# Designing a minibinder for bacterial nitrate reductase

The target is a bacterial nitrate reductase, possibly a single domain of it.

Target sequence: MARFFFNRRGQDPDTADASRRLTRDVREILALTEDDGVTVSEIACSHPECGDAETVILIMRLGKRTEAVKVLKPMAQVGLDDLRHALVSAVP

Starting binder sequence: SNNGDMIAVNGIRKGKPVTIAVVKQPKYYAAIIFDPKGNKEYLEYPAKDFKSLEDVVEYILQQ

Modelled complex:
Amino acid sequence: MARFFFNRRGQDPDTADASRRLTRDVREILALTEDDGVTVSEIACSHPECGDAETVILIMRLGKRTEAVKVLKPMAQVGLDDLRHALVSAVP
Amino acid sequence: SNNGDMIAVNGIRKGKPVTIAVVKQPKYYAAIIFDPKGNKEYLEYPAKDFKSLEDVVEYILQQ
Repeated sequence: MARFFFNRRGQDPDTADASRRLTRDVREILALTEDDGVTVSEIACSHPECGDAETVILIMRLGKRTEAVKVLKPMAQVGLDDLRHALVSAVP
Repeated sequence: SNNGDMIAVNGIRKGKPVTIAVVKQPKYYAAIIFDPKGNKEYLEYPAKDFKSLEDVVEYILQQ
């Protein structure tokens, strides 16, 4: 029996607002188009340096493999500098 | 409205902590596995072989 934990989907107003903000910021930083997808999820920490949660971002560009980046902060605490740093590997 | 449906979990794979992210594409599941150092492994699984995002995660964790 395998158990894994999911974060609550968008029930917290602060988390939902953060998810929309992060999605917008990622799209702007990477100059994504409407054909491209971004999805953001918050999960329990896997590292000692991480407080309560970490953020996983998937970037789906048309015709390219899906990319993923991780920030060791809850969504609400992820700032633009964090995003730019994490997204260096996802820039085409 | 759920084009970005994904699952992300922390788990243990081959005795090491990993983060697994999976998203469904039309014909396959795209999976990305982060190791403890942040290195990424990219895998694709035929959609016909799995029932859900969770099944893909469980398959990855059992290898």

None of these binders has been made or tested, so all structures and binding effects here are predictions.

## Along the binder's strands

Q: What does T19D, on the binder's second strand, do to the starting design?

A: Predicted binding is weaker. Thr19 rests against the target's Lys70 and hydrogen-bonds to it. Aspartate might seem a natural partner for lysine, but the variant has no reliable modelled position on the target. Threonine's close fit may matter more than a charge. The starting design remains the incumbent, the best so far.

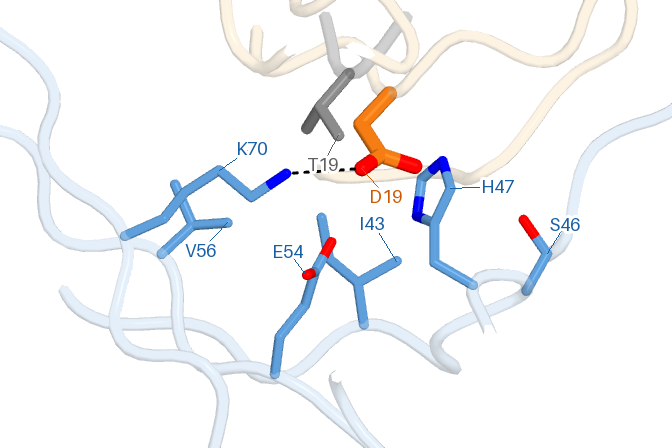
T19D near target Glu54, Val56 and Lys70, with the old side chain gray, the new one orange and target residues blue. Only one of the repeated predictions is pictured each time, with dashes for its possible hydrogen bonds; the description keeps to bonds found in a majority of the models.

Q: How does Y42E, on the fourth strand, fare?

A: It comes out far behind in the prediction. Tyr42 lies against target Arg65 and Glu67 and hydrogen-bonds to the latter. The new contacts are uncertain, but glutamate gives up the broad ring and may be repelled by Glu67.

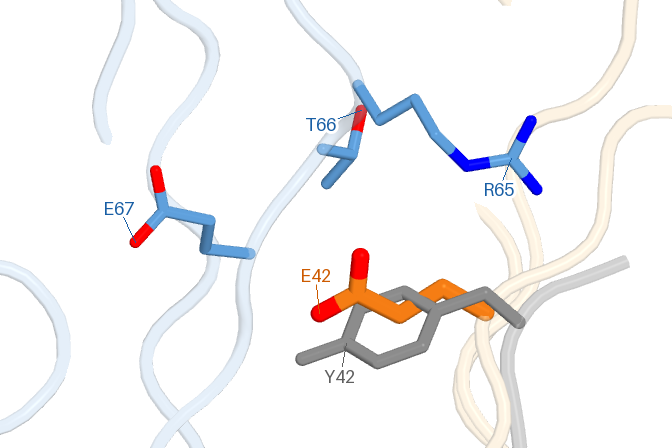
Y42E beside target Arg65, Thr66 and Glu67.

Q: What about A8Y, on the first strand?

A: This is expected to be a much weaker binder. Ala8 touches target Val56 with only a methyl group. Tyrosine probably needs more room than is available, though the modelled complex is too uncertain to show a clash.

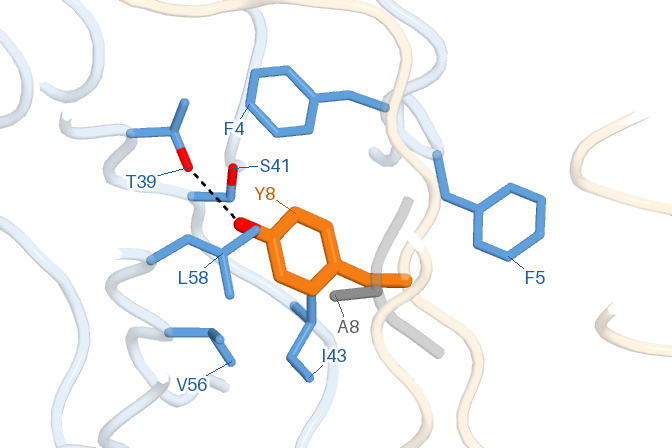
A8Y with target Ile43, Val56 and Leu58.

Q: What follows from M6L, on the same strand?

A: The variant is predicted to bind far more weakly. Met6 stretches across target Thr39, Ser41, Val56 and Leu58, whereas leucine yields no dependable arrangement. Both are hydrophobic, so methionine's reach and flexibility are the likely difference.

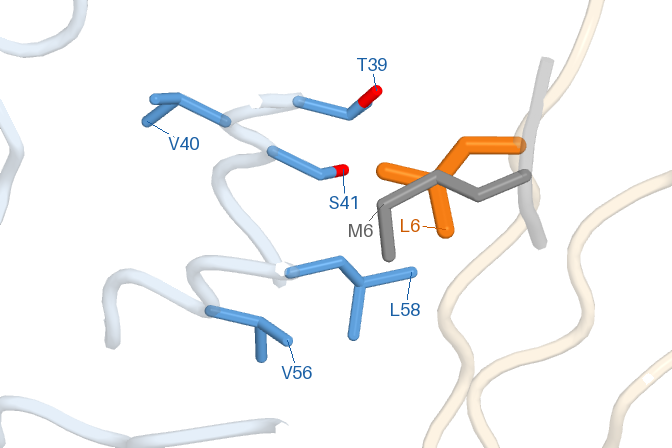
M6L facing target Thr39, Ser41, Val56 and Leu58.

Q: And the neighbouring change, I7W?

A: Predicted binding is about the same, and the incumbent stays. Ile7 touches target Phe4, while Trp7 touches Phe5 instead, apparently an even trade of hydrophobic contacts.

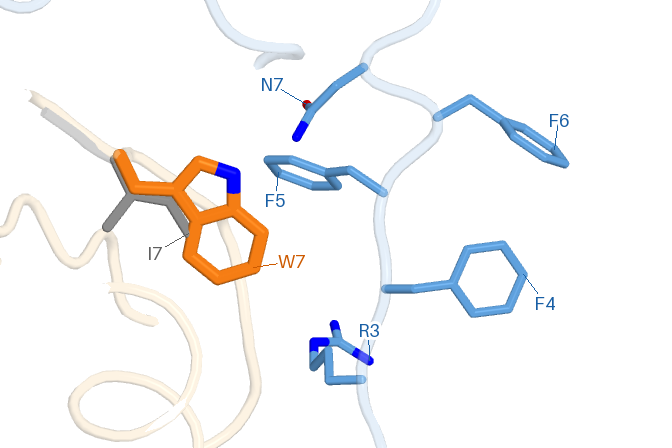
I7W near target Phe4 and Phe5.

Q: Back on the fourth strand, what does Y42A do?

A: It comes out behind in the prediction. Alanine lacks the ring and hydroxyl that meet target Arg65 and Glu67, and the binder's placement becomes unclear. The setback is smaller than with glutamate, suggesting that losing tyrosine is costly and a negative charge adds to the cost.

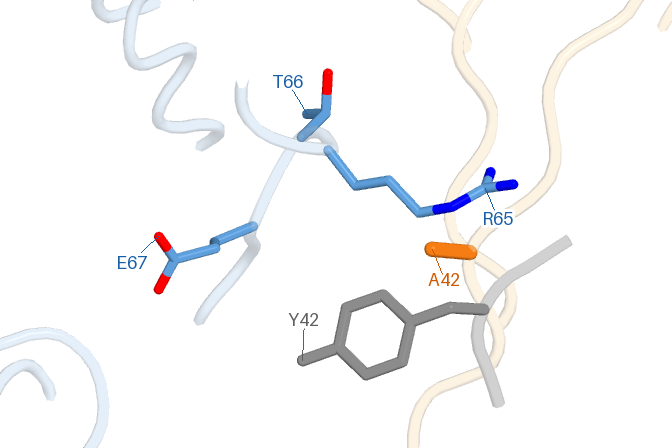
Y42A beside target Arg65, Thr66 and Glu67.

Q: How does N10P, on the first strand, compare?

A: A weaker binder is expected. Asn10 hydrogen-bonds to the backbone of target Ala44 and touches Ser46. Proline's contacts cannot be read reliably, but it donates no hydrogen bond and tends to distort strands, and either could explain the loss.

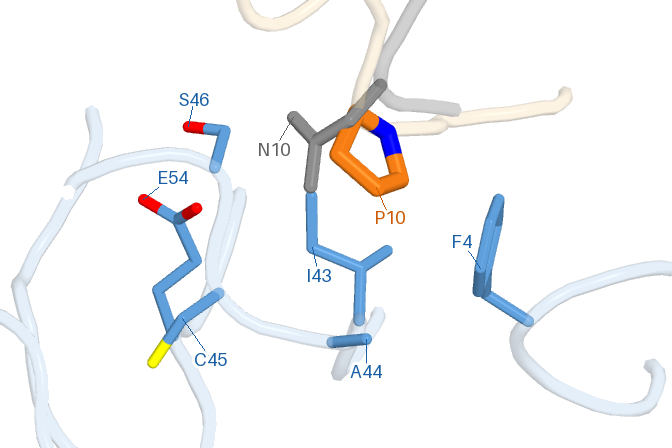
N10P near target Ala44, Cys45 and Ser46.

## Around the target's Val56 and Lys70

Q: What happens with F34Y, on the binder's third strand?

A: Predicted binding is much weaker. Phe34 covers target Ala68, Val69 and Lys70, and with tyrosine no trustworthy complex emerges. The added hydroxyl may be buried without a hydrogen-bond partner.

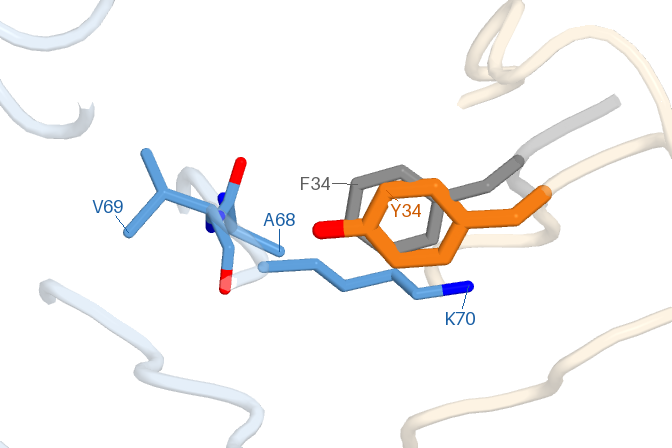
F34Y facing target Ala68, Val69 and Lys70.

Q: Where does M6I, on the first strand, land?

A: It lands far behind in the prediction. Methionine's contacts with target Thr39, Ser41, Val56 and Leu58 give way to an uncertain placement. Together with leucine, isoleucine suggests that shorter, branched side chains fit this patch poorly.

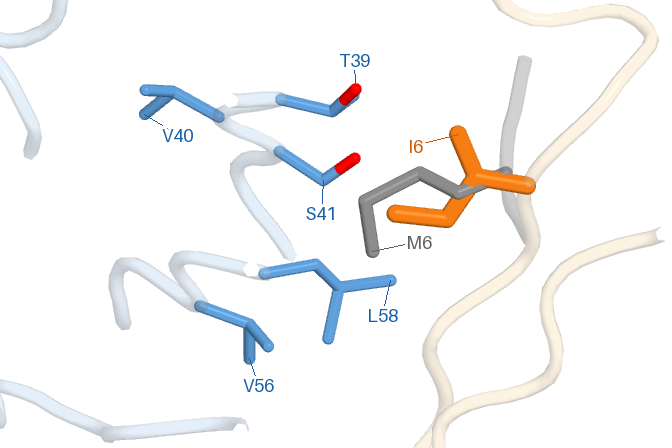
M6I facing target Thr39, Ser41, Val56 and Leu58.

Q: What does F34W do on the third strand?

A: The design is predicted to bind more tightly and becomes the incumbent. Trp34 keeps phenylalanine's contacts with target Ala68, Val69 and Lys70 and also reaches Val56. The larger ring system probably buries more hydrophobic surface, outweighing the packing lost between binder Tyr42 and target Glu67. F34W is carried forward.

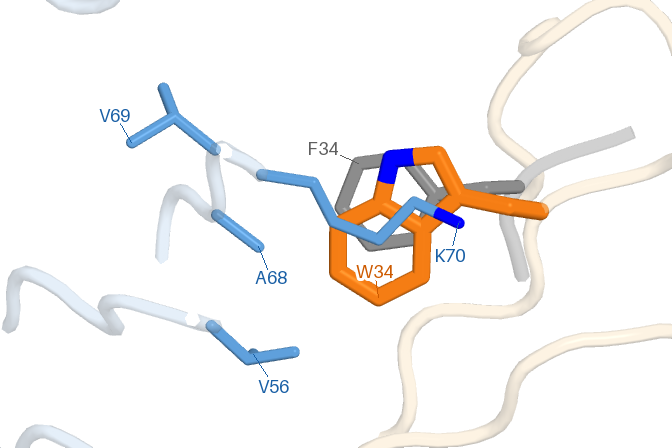
F34W with target Val56, Ala68, Val69 and Lys70.

Q: How does W34Q compare with this incumbent?

A: It is expected to be a far weaker binder. Glutamine can donate a hydrogen bond, as tryptophan can, but has no ring to spread over target Val56, Ala68, Val69 and Lys70. Its contacts are unresolved, and lost nonpolar surface is the likely cause.

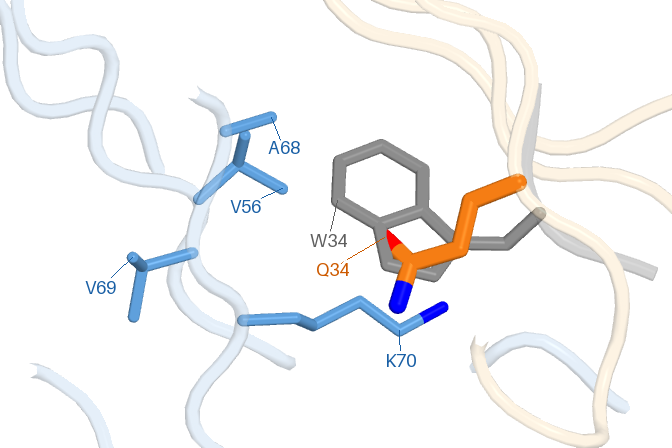
W34Q with target Val56, Ala68, Val69 and Lys70.

## On and off the contact face

Q: What comes of Y45I, on the fourth strand?

A: Predicted binding is weaker. Neither tyrosine nor isoleucine makes a lasting target contact here, and binder Ala30 gains one with target Thr66. The contacts do not explain this result.

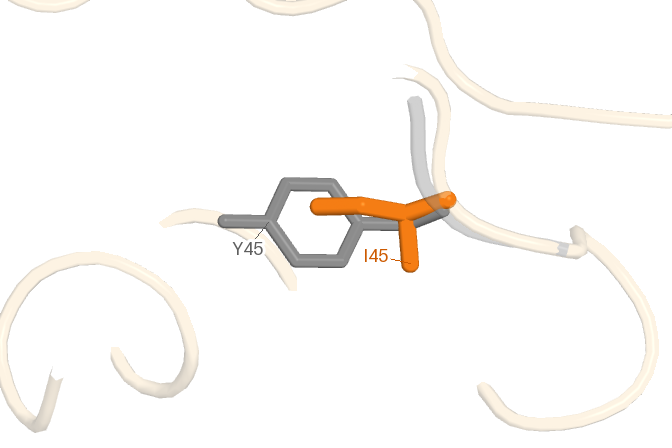
Y45I, with no target residue near enough to draw.

Q: On the third strand, what about W34E?

A: The variant is predicted to bind much more weakly. Tryptophan's cover of target Val56, Ala68, Val69 and Lys70 is removed, and no reliable arrangement replaces it. Burying a charge on this largely nonpolar patch probably costs more than any attraction to Lys70 repays.

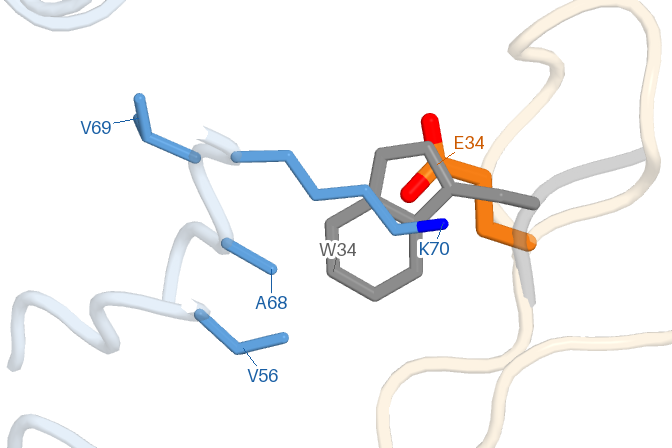
W34E with target Val56, Ala68, Val69 and Lys70.

Q: How does S1V, in the binder's N-terminal loop, fare?

A: It comes out behind in the prediction. Serine and valine both only graze target Glu34, and binder Ala30 again picks up target Thr66. The cause is not evident from these contacts.

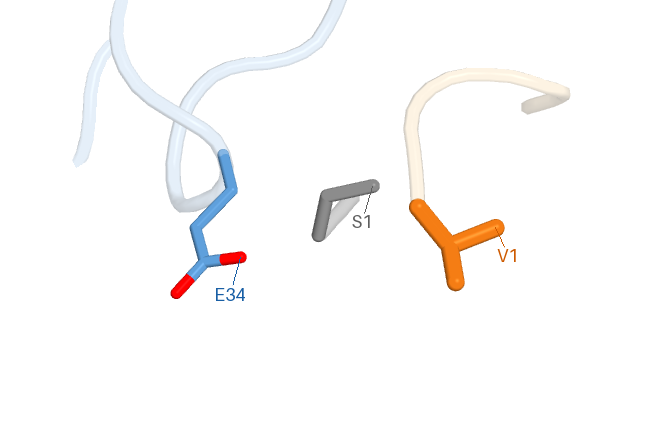
S1V near target Glu34.

## The binder's first and second strands

Q: What does I20V do on the second strand?

A: The prediction is about level, so the change is not kept. Neither side chain consistently meets the target, which may be why the trim matters little. Binder Tyr42 regains its packing against target Glu67 without clear benefit.

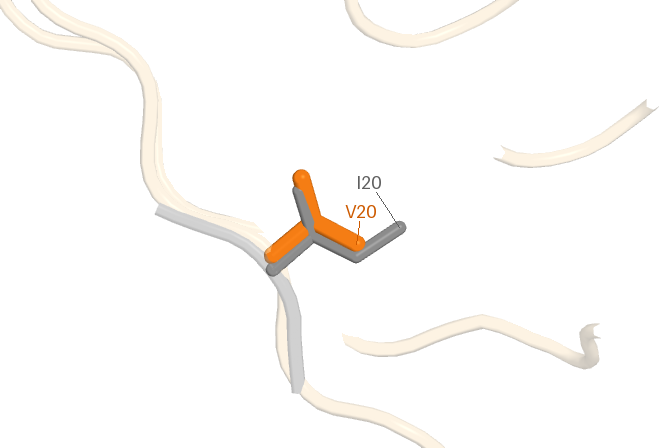
I20V, with no target residue near enough to draw.

Q: Further along that strand, what about Q25R?

A: Predicted binding is much stronger, and Q25R joins F34W in the incumbent. Gln25 only brushes target Met60 and Thr66. Arg25 lies against Met60 and hydrogen-bonds to Thr66 and to the backbone of target Arg61 and Lys64. Those last residues are positive too, but their backbone carbonyls can accept hydrogen bonds, so arginine's reach and donor groups probably explain the gain. Elsewhere, binder Asn10 loses its contact with target Ser46.

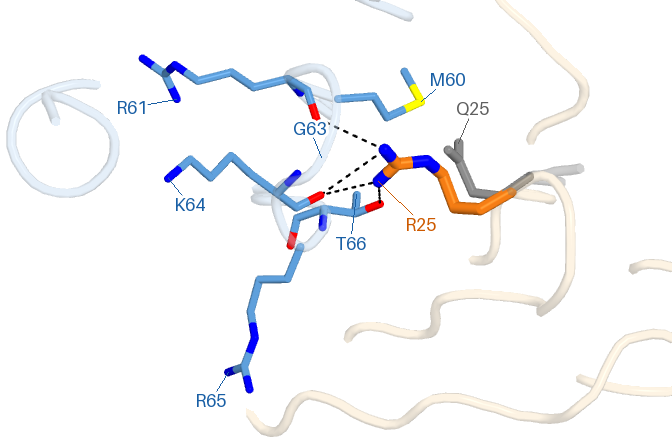
Q25R with target Met60, Arg61, Lys64 and Thr66.

Q: What follows from N10D, on the first strand?

A: It comes out far behind in the prediction. Asn10 hydrogen-bonds to the backbone of target Ala44, whereas Asp10 touches Ile43 and sits near the target's negative Glu54. Binder Arg25 also loses its bond to target Arg61. Lost bonds and repulsion probably outweigh new contacts from binder Ala8 to target Ile43 and binder Leu61 to target Phe4.

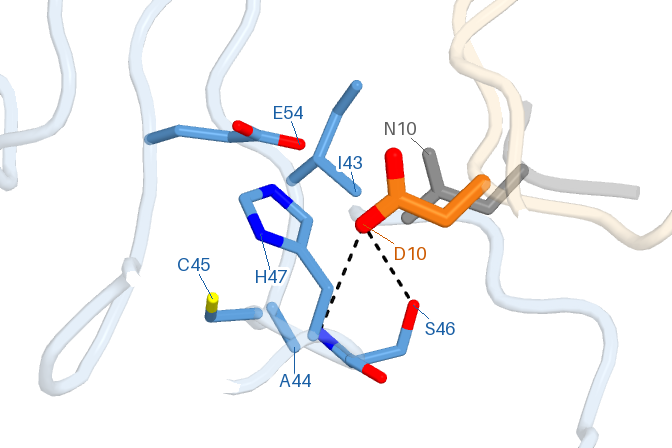
N10D near target Ile43, Ala44 and Glu54.

## The whole interface

The best design overall carries Q25R/F34W and is expected to be a much stronger binder than the starting design, with a confidently modelled interface.

Final binder sequence: SNNGDMIAVNGIRKGKPVTIAVVKRPKYYAAIIWDPKGNKEYLEYPAKDFKSLEDVVEYILQQ

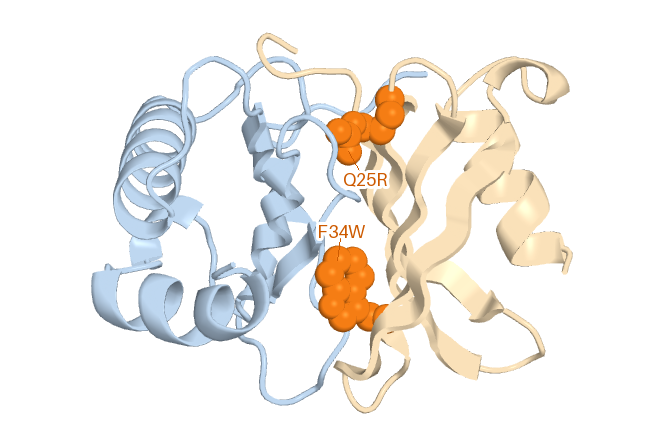
The final complex, with the target pale blue, the binder pale orange and the Q25R/F34W side chains as orange spheres.

The predictions favor a large, mostly nonpolar aromatic at binder position 34, where tryptophan spans target Val56, Ala68, Val69 and Lys70, and a long hydrogen-bond donor at position 25, where arginine reaches the target's Arg61 to Thr66 loop. They also favor keeping the binder's flexible Met6, small Ala8, neutral hydrogen-bonding Asn10 and Thr19, and aromatic Tyr42. Binder Ala21, Val23, Ile32 and Lys40 contact the target too, though no trial varies them.

They disfavor acidic side chains at binder positions 10, 19, 34 and 42, even beside a target lysine or arginine. They also weigh against branching at position 6, bulk at 8, proline at 10, tyrosine or glutamine at 34, and removing the ring at 42.